The starting design is a 68-residue, three-helix minibinder modelled against cystatin-8. All the structures and binding effects that follow are computed predictions, and none has been measured.

Target sequence: MPRCRWLSLILLTIPLALVARKDPKKNETGVLRKLKPVNASNANVKQCLWFAMQEYNKESEDKYVFLVVKTLQAQLQVTNLLEYLIDVEIARSDCRKPLSTNEICAIQENSKLKRKLSCSFLVGALPWNGEFTVMEKKCEDA

Starting binder sequence: QKKKKEKEIKMIIKLLKKLLEYAKNAGPEDYEGIVATAFMIIYNIPGLSKEEKKEIASAFVEVLEEIQ

Predicted structure:
Amino acid sequence: MPRCRWLSLILLTIPLALVARKDPKKNETGVLRKLKPVNASNANVKQCLWFAMQEYNKESEDKYVFLVVKTLQAQLQVTNLLEYLIDVEIARSDCRKPLSTNEICAIQENSKLKRKLSCSFLVGALPWNGEFTVMEKKCEDA
Amino acid sequence: QKKKKEKEIKMIIKLLKKLLEYAKNAGPEDYEGIVATAFMIIYNIPGLSKEEKKEIASAFVEVLEEIQ
């Protein structure tokens, strides 16, 4: 017998009455799958945002590193992992890629190079495993 | 080796059941911590594939939703 089927049967033994009393098809959009607010200072939010910005800067063709100016909102939905939707303002810095180890970056002050974006990142996370995936990214000029 | 693995599985099931019992009296503000703890346990079960862990995680969330 597959181990997954065995563990699933065991997990369902005590709460089967609760599950069996409801129509699973009618509850396809459960309460936990709906986005709800979480504090932007939350450790998982910070880790997810850090990861999303690493991926953004790696993917970007821009010569300069972009930094978070502020976090506007953080939300959580639960699937088979924790999914954080993080709305931020980011801006071009005065640091060229690639960053040196101890480089400190400031927001770009040269009017020819200034750029600010409003971004939403949906990040799937298993934080204790160090596993993060940017599932969606939407950025526009702020 | 097999007996040790069965003890670990039994302990894991006990932890997940206790977490669900805790959730019965918890409010929505506690659900992130409950789910995070459960996923930490589930995704670190030795000898399971990634897909098996996803199935168990989904089942845990479904049970948790029924408790509210």

The binder's second helix lies across the target's strand residues L76, V78, L82, Y84 and L126 and reaches W128. Its third helix runs past the target's L32 and N80, and both its first and third helices meet the target's N-terminal stretch. Each step applies mutations to the running best, initially this design. Mutations always refer to the binder.

V35F/K50F replaces a valine resting on the target's V78 and L82, and a lysine with no lasting target contact. Would the complex be more or less stable? Less stable, by prediction. The binder shifts, its F35 meets the target's L32 and V78, and its F50 finds no partner. The hydrogen bond from binder N44 to target N129 also goes. The ring at 35 may be too bulky for the valine's space, though either mutation could contribute.

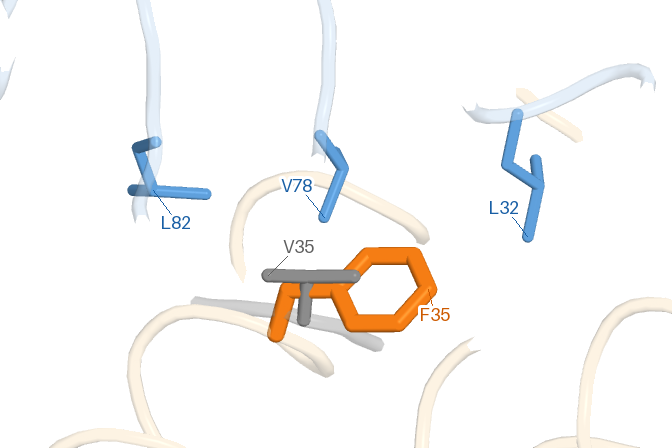
V35F beside the target's L32, V78 and L82, with the old side chain gray, the new one orange and target residues blue. The close-ups each come from a single predicted structure, whose polar contacts are dashed; the text follows the consensus of the predictions, so the two can differ.

A36K/E52K changes an alanine lying against the target's W128 and a glutamate touching its C4. What is this likely to do to binding? Likely diminish it. Binder K36 reaches the target's L82 and W128, while K52 makes no steady contact. The pose moves, and binder E32 loses its hydrogen bond to target N42. A long, charged side chain probably suits the nonpolar surface opposite position 36 poorly.

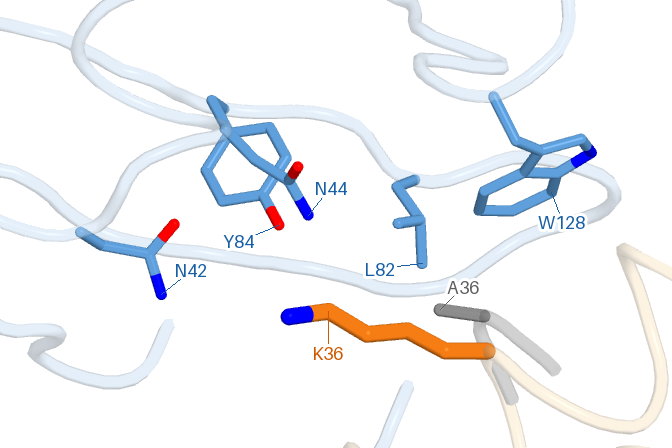
A36K among the target's N42, N44, L82, Y84 and W128.

In Y43S/A57F, the outgoing tyrosine hydrogen-bonds to the backbone of target N80 and leans on target L126, and the alanine also touches N80. Is this variant an improvement or a regression in binding? A predicted regression. Binder S43 no longer engages the target, F57 stays against N80, and binder V35 and F39 both lose target V78. Serine presumably cannot span the distance tyrosine covers, though the added bulk at 57 may also matter.

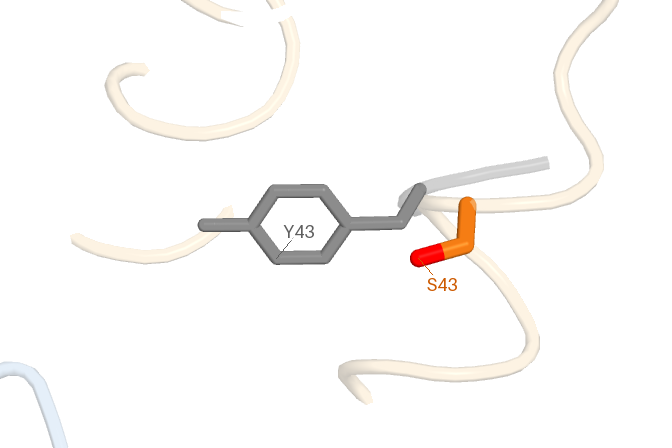
Y43S with the old binder laid onto the new pose, where no target residue is near enough to draw.

K17I/Y31F alters residues that contact the target's I14 and L32, respectively. Is it tolerated without loss of affinity? Yes, predicted affinity is about unchanged, and the running best stays. Binder I17 has no steady partner, while F31, in a shifted pose, settles against the target's K36, L76 and V78. The hydroxyl at 31 thus seems dispensable, as does the bond from binder N44 to target N129, which is lost here too.

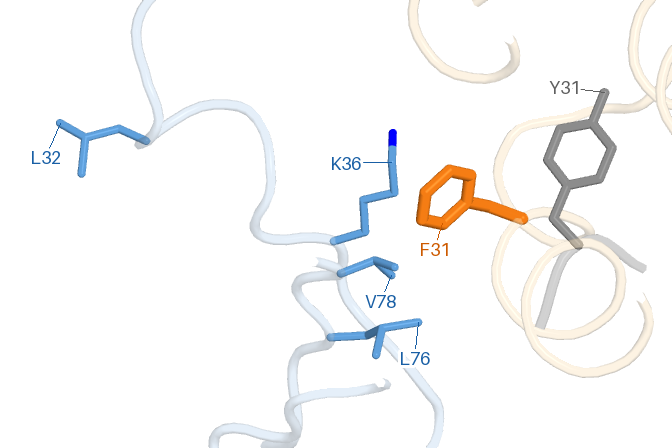
Y31F with the target's L32, K36, L76 and V78.

V35W/Y43L changes the valine on the target's V78 and L82 together with the tyrosine on its N80 and L126. Does this sacrifice binding strength? Yes, the predicted loss is large. The binder has no reliable placement, so new contacts cannot be read. Tryptophan plausibly overfills position 35, and leucine has no hydroxyl to offer the target's backbone.

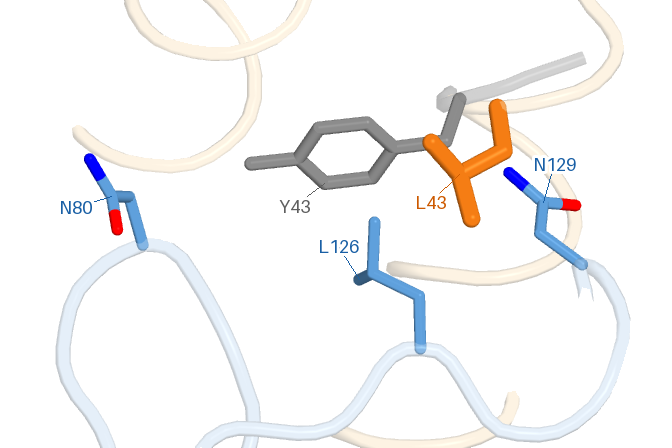
Y43L laid onto the earlier design's pose, near the target's N80, L126 and N129.

K50S/E65L replaces the unpartnered lysine and a glutamate that touches the target's G30 and L32 and hydrogen-bonds to the L32 backbone. What happens to binding? It is predicted to decrease. Neither new residue holds a target contact, and binder Y31 and L64 both come off target L32. Looser packing here may contribute, but the contacts do not establish which mutation is responsible.

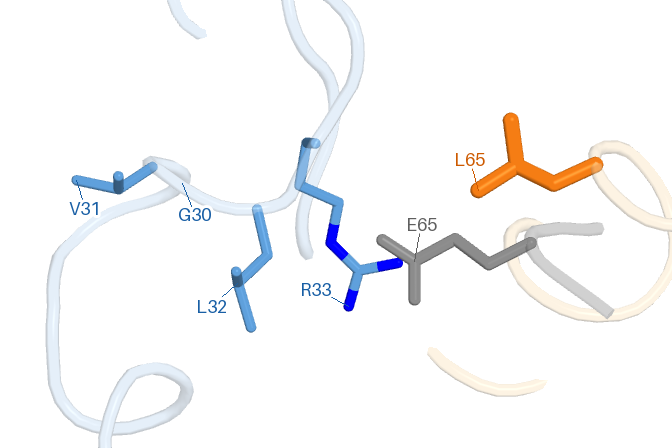
E65L beside the target's G30, V31, L32 and R33.

E32A/Y43K replaces the glutamate that hydrogen-bonds to the target's N42 and Y84 and touches its L76, along with the tyrosine on its N80 and L126. Would the complex gain or lose stability? It is computed to be far less stable, and no trustworthy pose emerges. Alanine cannot make the glutamate's hydrogen bonds and lysine lacks the tyrosine's ring, so the second helix may lose two anchors at once.

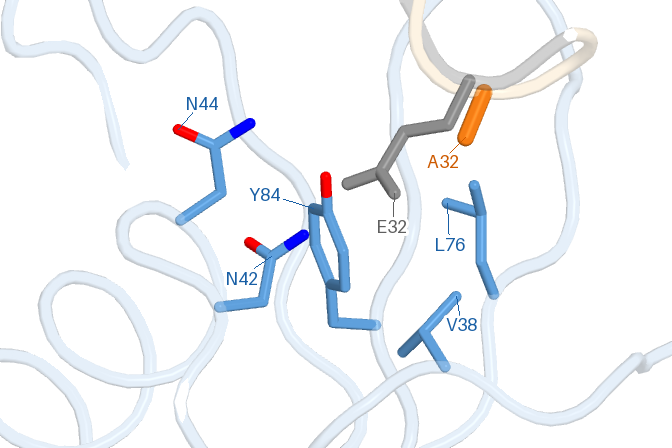
E32A laid onto the earlier design's pose, facing the target's V38, N42, N44, L76 and Y84.

K17Y/I56V changes the lysine on the target's I14 and an isoleucine on its L7 and L11. What is the likely effect on binding? Likely next to none, and the starting design remains the running best. Binder Y17 hydrogen-bonds to the backbone of target L12, while the shorter V56 only grazes target I10. Gain and loss may cancel, or this N-terminal stretch may contribute little.

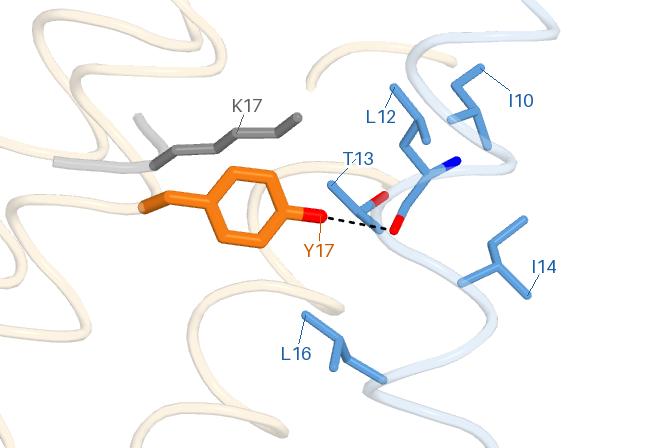
K17Y near the target's I10, L12, T13, I14 and L16.

I13Y/K50Q swaps an isoleucine touching the target's I10 and the lysine that has no partner. Is it an improvement or a regression over the running best? Neither: predicted binding is on par, so it is not kept. The pose shifts, binder Y13 rests on target L9, and Q50 remains free. Position 13 apparently has room to trade one nonpolar contact for another.

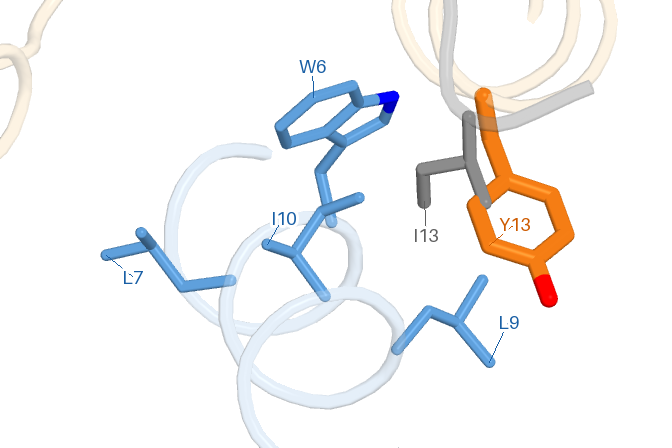
I13Y alongside the target's W6, L7, L9 and I10.

I13E/K17E puts acidic residues where the binder meets the target's I10 and I14. Is affinity retained? Yes, it is modelled as roughly the same, and the running best stands. Binder E13 lies along the target's W6, L9 and I10, while E17 just brushes its T13. Accepting charges beside such hydrophobic residues suggests that this contact is exposed and undemanding.

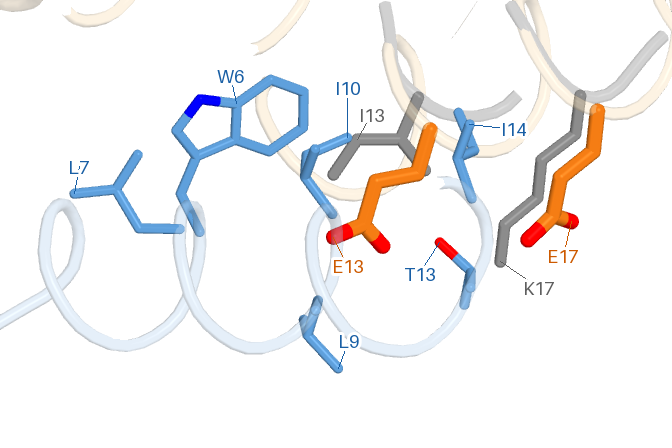
I13E/K17E with the target's W6, L7, L9, I10, T13 and I14.

K5Q/E65F removes a positive charge near the target's likewise positive R3 and replaces the glutamate on its G30 and L32. Does this cost binding strength? No, predicted strength is about preserved, and the running best is unchanged. Binder Q5 has no steady contact, F65 touches target V31, and binder V61 and L64 lose target L32. The glutamate's backbone hydrogen bond therefore looks inessential, unless relief of repulsion at position 5 offsets its loss.

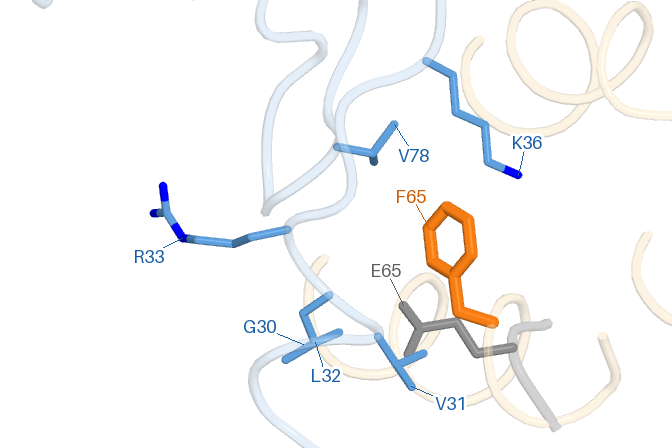
E65F near the target's G30, V31, L32, R33, K36 and V78.

E32K/G47N reverses the charge of the residue bonded to the target's N42 and Y84, and replaces a loop glycine that makes no steady contact. What becomes of binding? It is predicted to fall sharply, leaving no dependable pose. Lysine cannot accept hydrogen bonds as a carboxylate does, which is a plausible cause, although losing glycine could also strain the binder's loop.

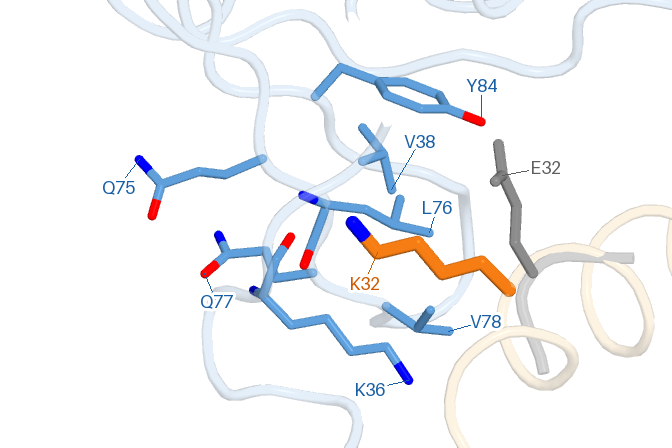
E32K laid onto the earlier design's pose, near the target's K36, V38, L76, V78 and Y84.

K17H/E32D changes the lysine on the target's I14 and shortens the glutamate on its N42 and Y84 by one carbon. Would the complex be more or less stable? Far less stable, in the prediction, with no convincing placement of the binder. Position 17 has accepted isoleucine, tyrosine and glutamate, so suspicion falls on D32. Keeping the charge seems insufficient, probably because the carboxylate needs glutamate's reach.

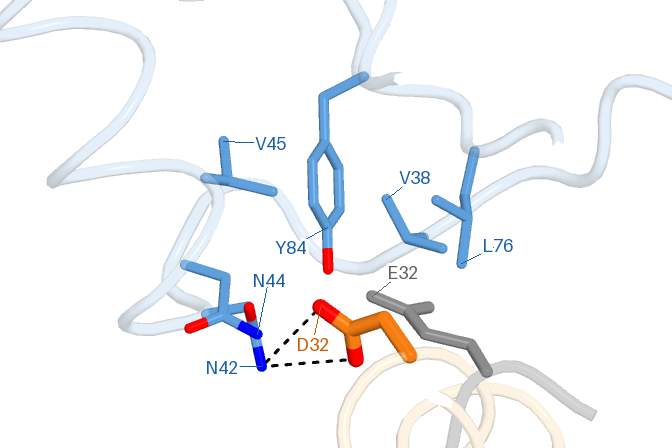
E32D with the target's V38, N42, N44, V45, L76 and Y84.

K50R/V61A replaces the unpartnered lysine and a valine resting on the target's L32 and V78. What is it likely to do to binding? Likely enhance it greatly, and this variant becomes the running best. Binder R50 forms a salt bridge with target E131, while A61 keeps contact with target V78. In the shifted pose, binder Y31 leaves target L32 for K36, L76 and V78. Arginine's broad charged group may engage a partner that lysine, phenylalanine, serine and glutamine did not, and alanine may let the helix settle closer. The two effects cannot be separated here.

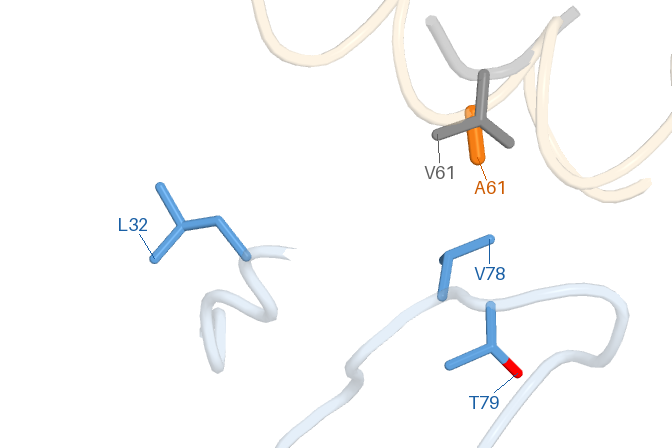
V61A beside the target's L32, V78 and T79.

On this new running best, K2R/A36D changes a lysine touching the target's M1 and an alanine in light contact with its L82 and W128. Is that an improvement or a regression? A large predicted regression, with no reliable pose. Lysine to arginine near the chain's end is conservative, so D36 is the likelier cause. As with lysine at this position, a charge is probably costly to bury against leucine and tryptophan.

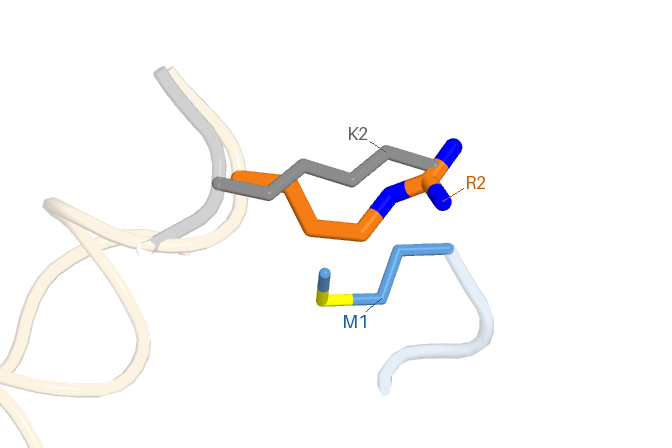
K2R laid onto the earlier design's pose, next to the target's M1.

E6M/F39L replaces a glutamate with no steady partner and a phenylalanine set against the target's V78, N80, L81 and W128. Is it tolerated without loss of affinity? Yes, and predicted affinity even improves, so both mutations are carried forward. Binder M6 makes no lasting contact, while L39 nestles among the target's V78, L81, L82 and W128. The pose adjusts, bringing binder E32 against target V38 and N42, and binder A36 against L82. Leucine may fit this hydrophobic patch better than a flat ring, although an indirect effect of M6 is not excluded.

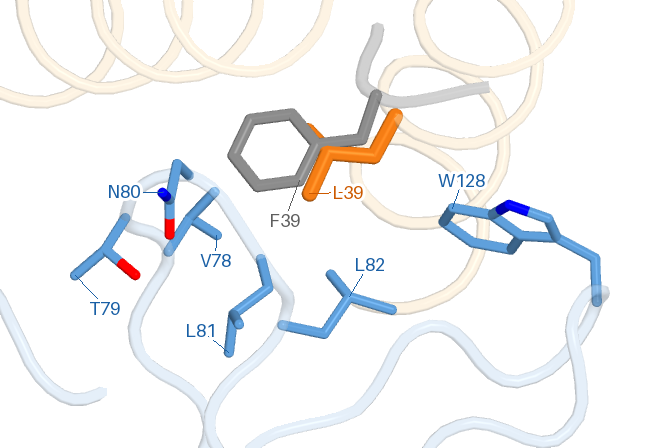
F39L among the target's V78, T79, N80, L81, L82 and W128.

I9L/E65D alters an isoleucine that skims the target's W6 and a glutamate now lying against its K34. Does this sacrifice binding strength? No, it is expected to stay about level, and the running best is retained. The binder's L9 touches the target's W6 and L9, and D65 stays against K34. Shortening the acid seems harmless here, perhaps because this contact needs no precise geometry.

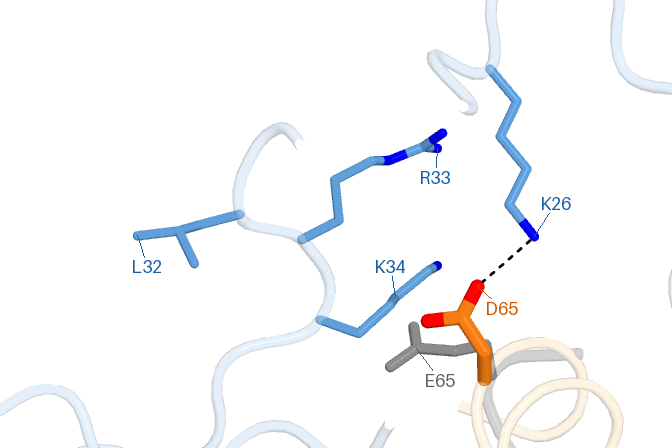
E65D near the target's K26, L32, R33 and K34.

I9L/K10R changes the same isoleucine by the target's W6, plus a lysine without a steady contact. What happens to binding? It is predicted to stay put, so the variant is not adopted. Binder L9 rests on target W6, R10 finds no partner, and binder Q68 loses a hydrogen bond to target K36. Both swaps are conservative and peripheral, which may explain their lack of effect.

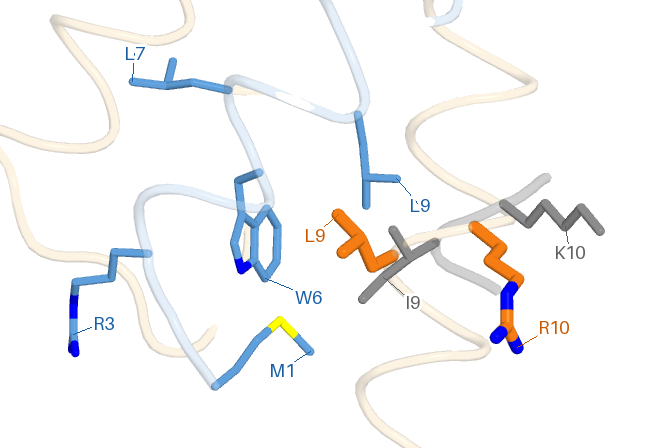
I9L/K10R with the target's M1, R3, W6, L7 and L9.

The best design overall carries E6M/F39L/K50R/V61A. It has a confidently modelled interface and is predicted to bind far better than the start.

Final binder sequence: QKKKKMKEIKMIIKLLKKLLEYAKNAGPEDYEGIVATALMIIYNIPGLSREEKKEIASAFAEVLEEIQ

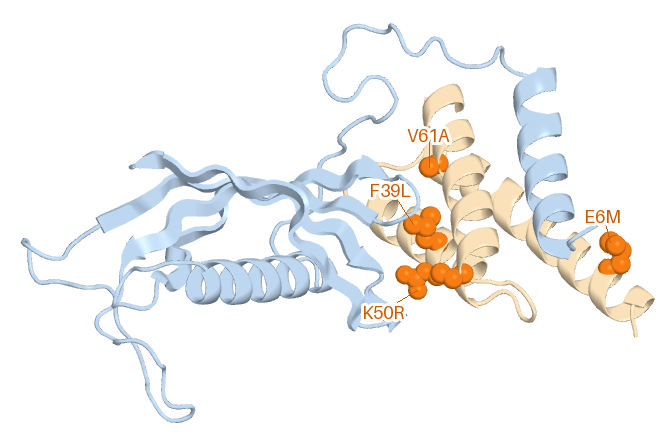
The whole final complex, with the target pale blue, the binder pale orange and the side chains that differ from the start as orange spheres.

The predictions favor a binder whose second helix covers the target's hydrophobic patch of V78, L81, L82 and W128. That means a compact valine at binder position 35, alanine at 36, leucine at 39 and methionine at 40. Polar anchors flank this core: binder E32 hydrogen-bonds to the target's N42, N44 and Y84, and binder Y43 bonds to the backbone of target N80 while resting on L126 and W128. On the third helix, the favored pair is arginine at 50, reaching target E131, and a small alanine at 61, against target V78 and T79.

The predictions disfavor aromatic bulk at binder position 35, charge at 36, and every replacement tried for E32 or Y43, though all were tested alongside a second mutation. Binder positions 9, 13 and 17, facing the target's N-terminal stretch, appear permissive, and changing them brings no predicted gain.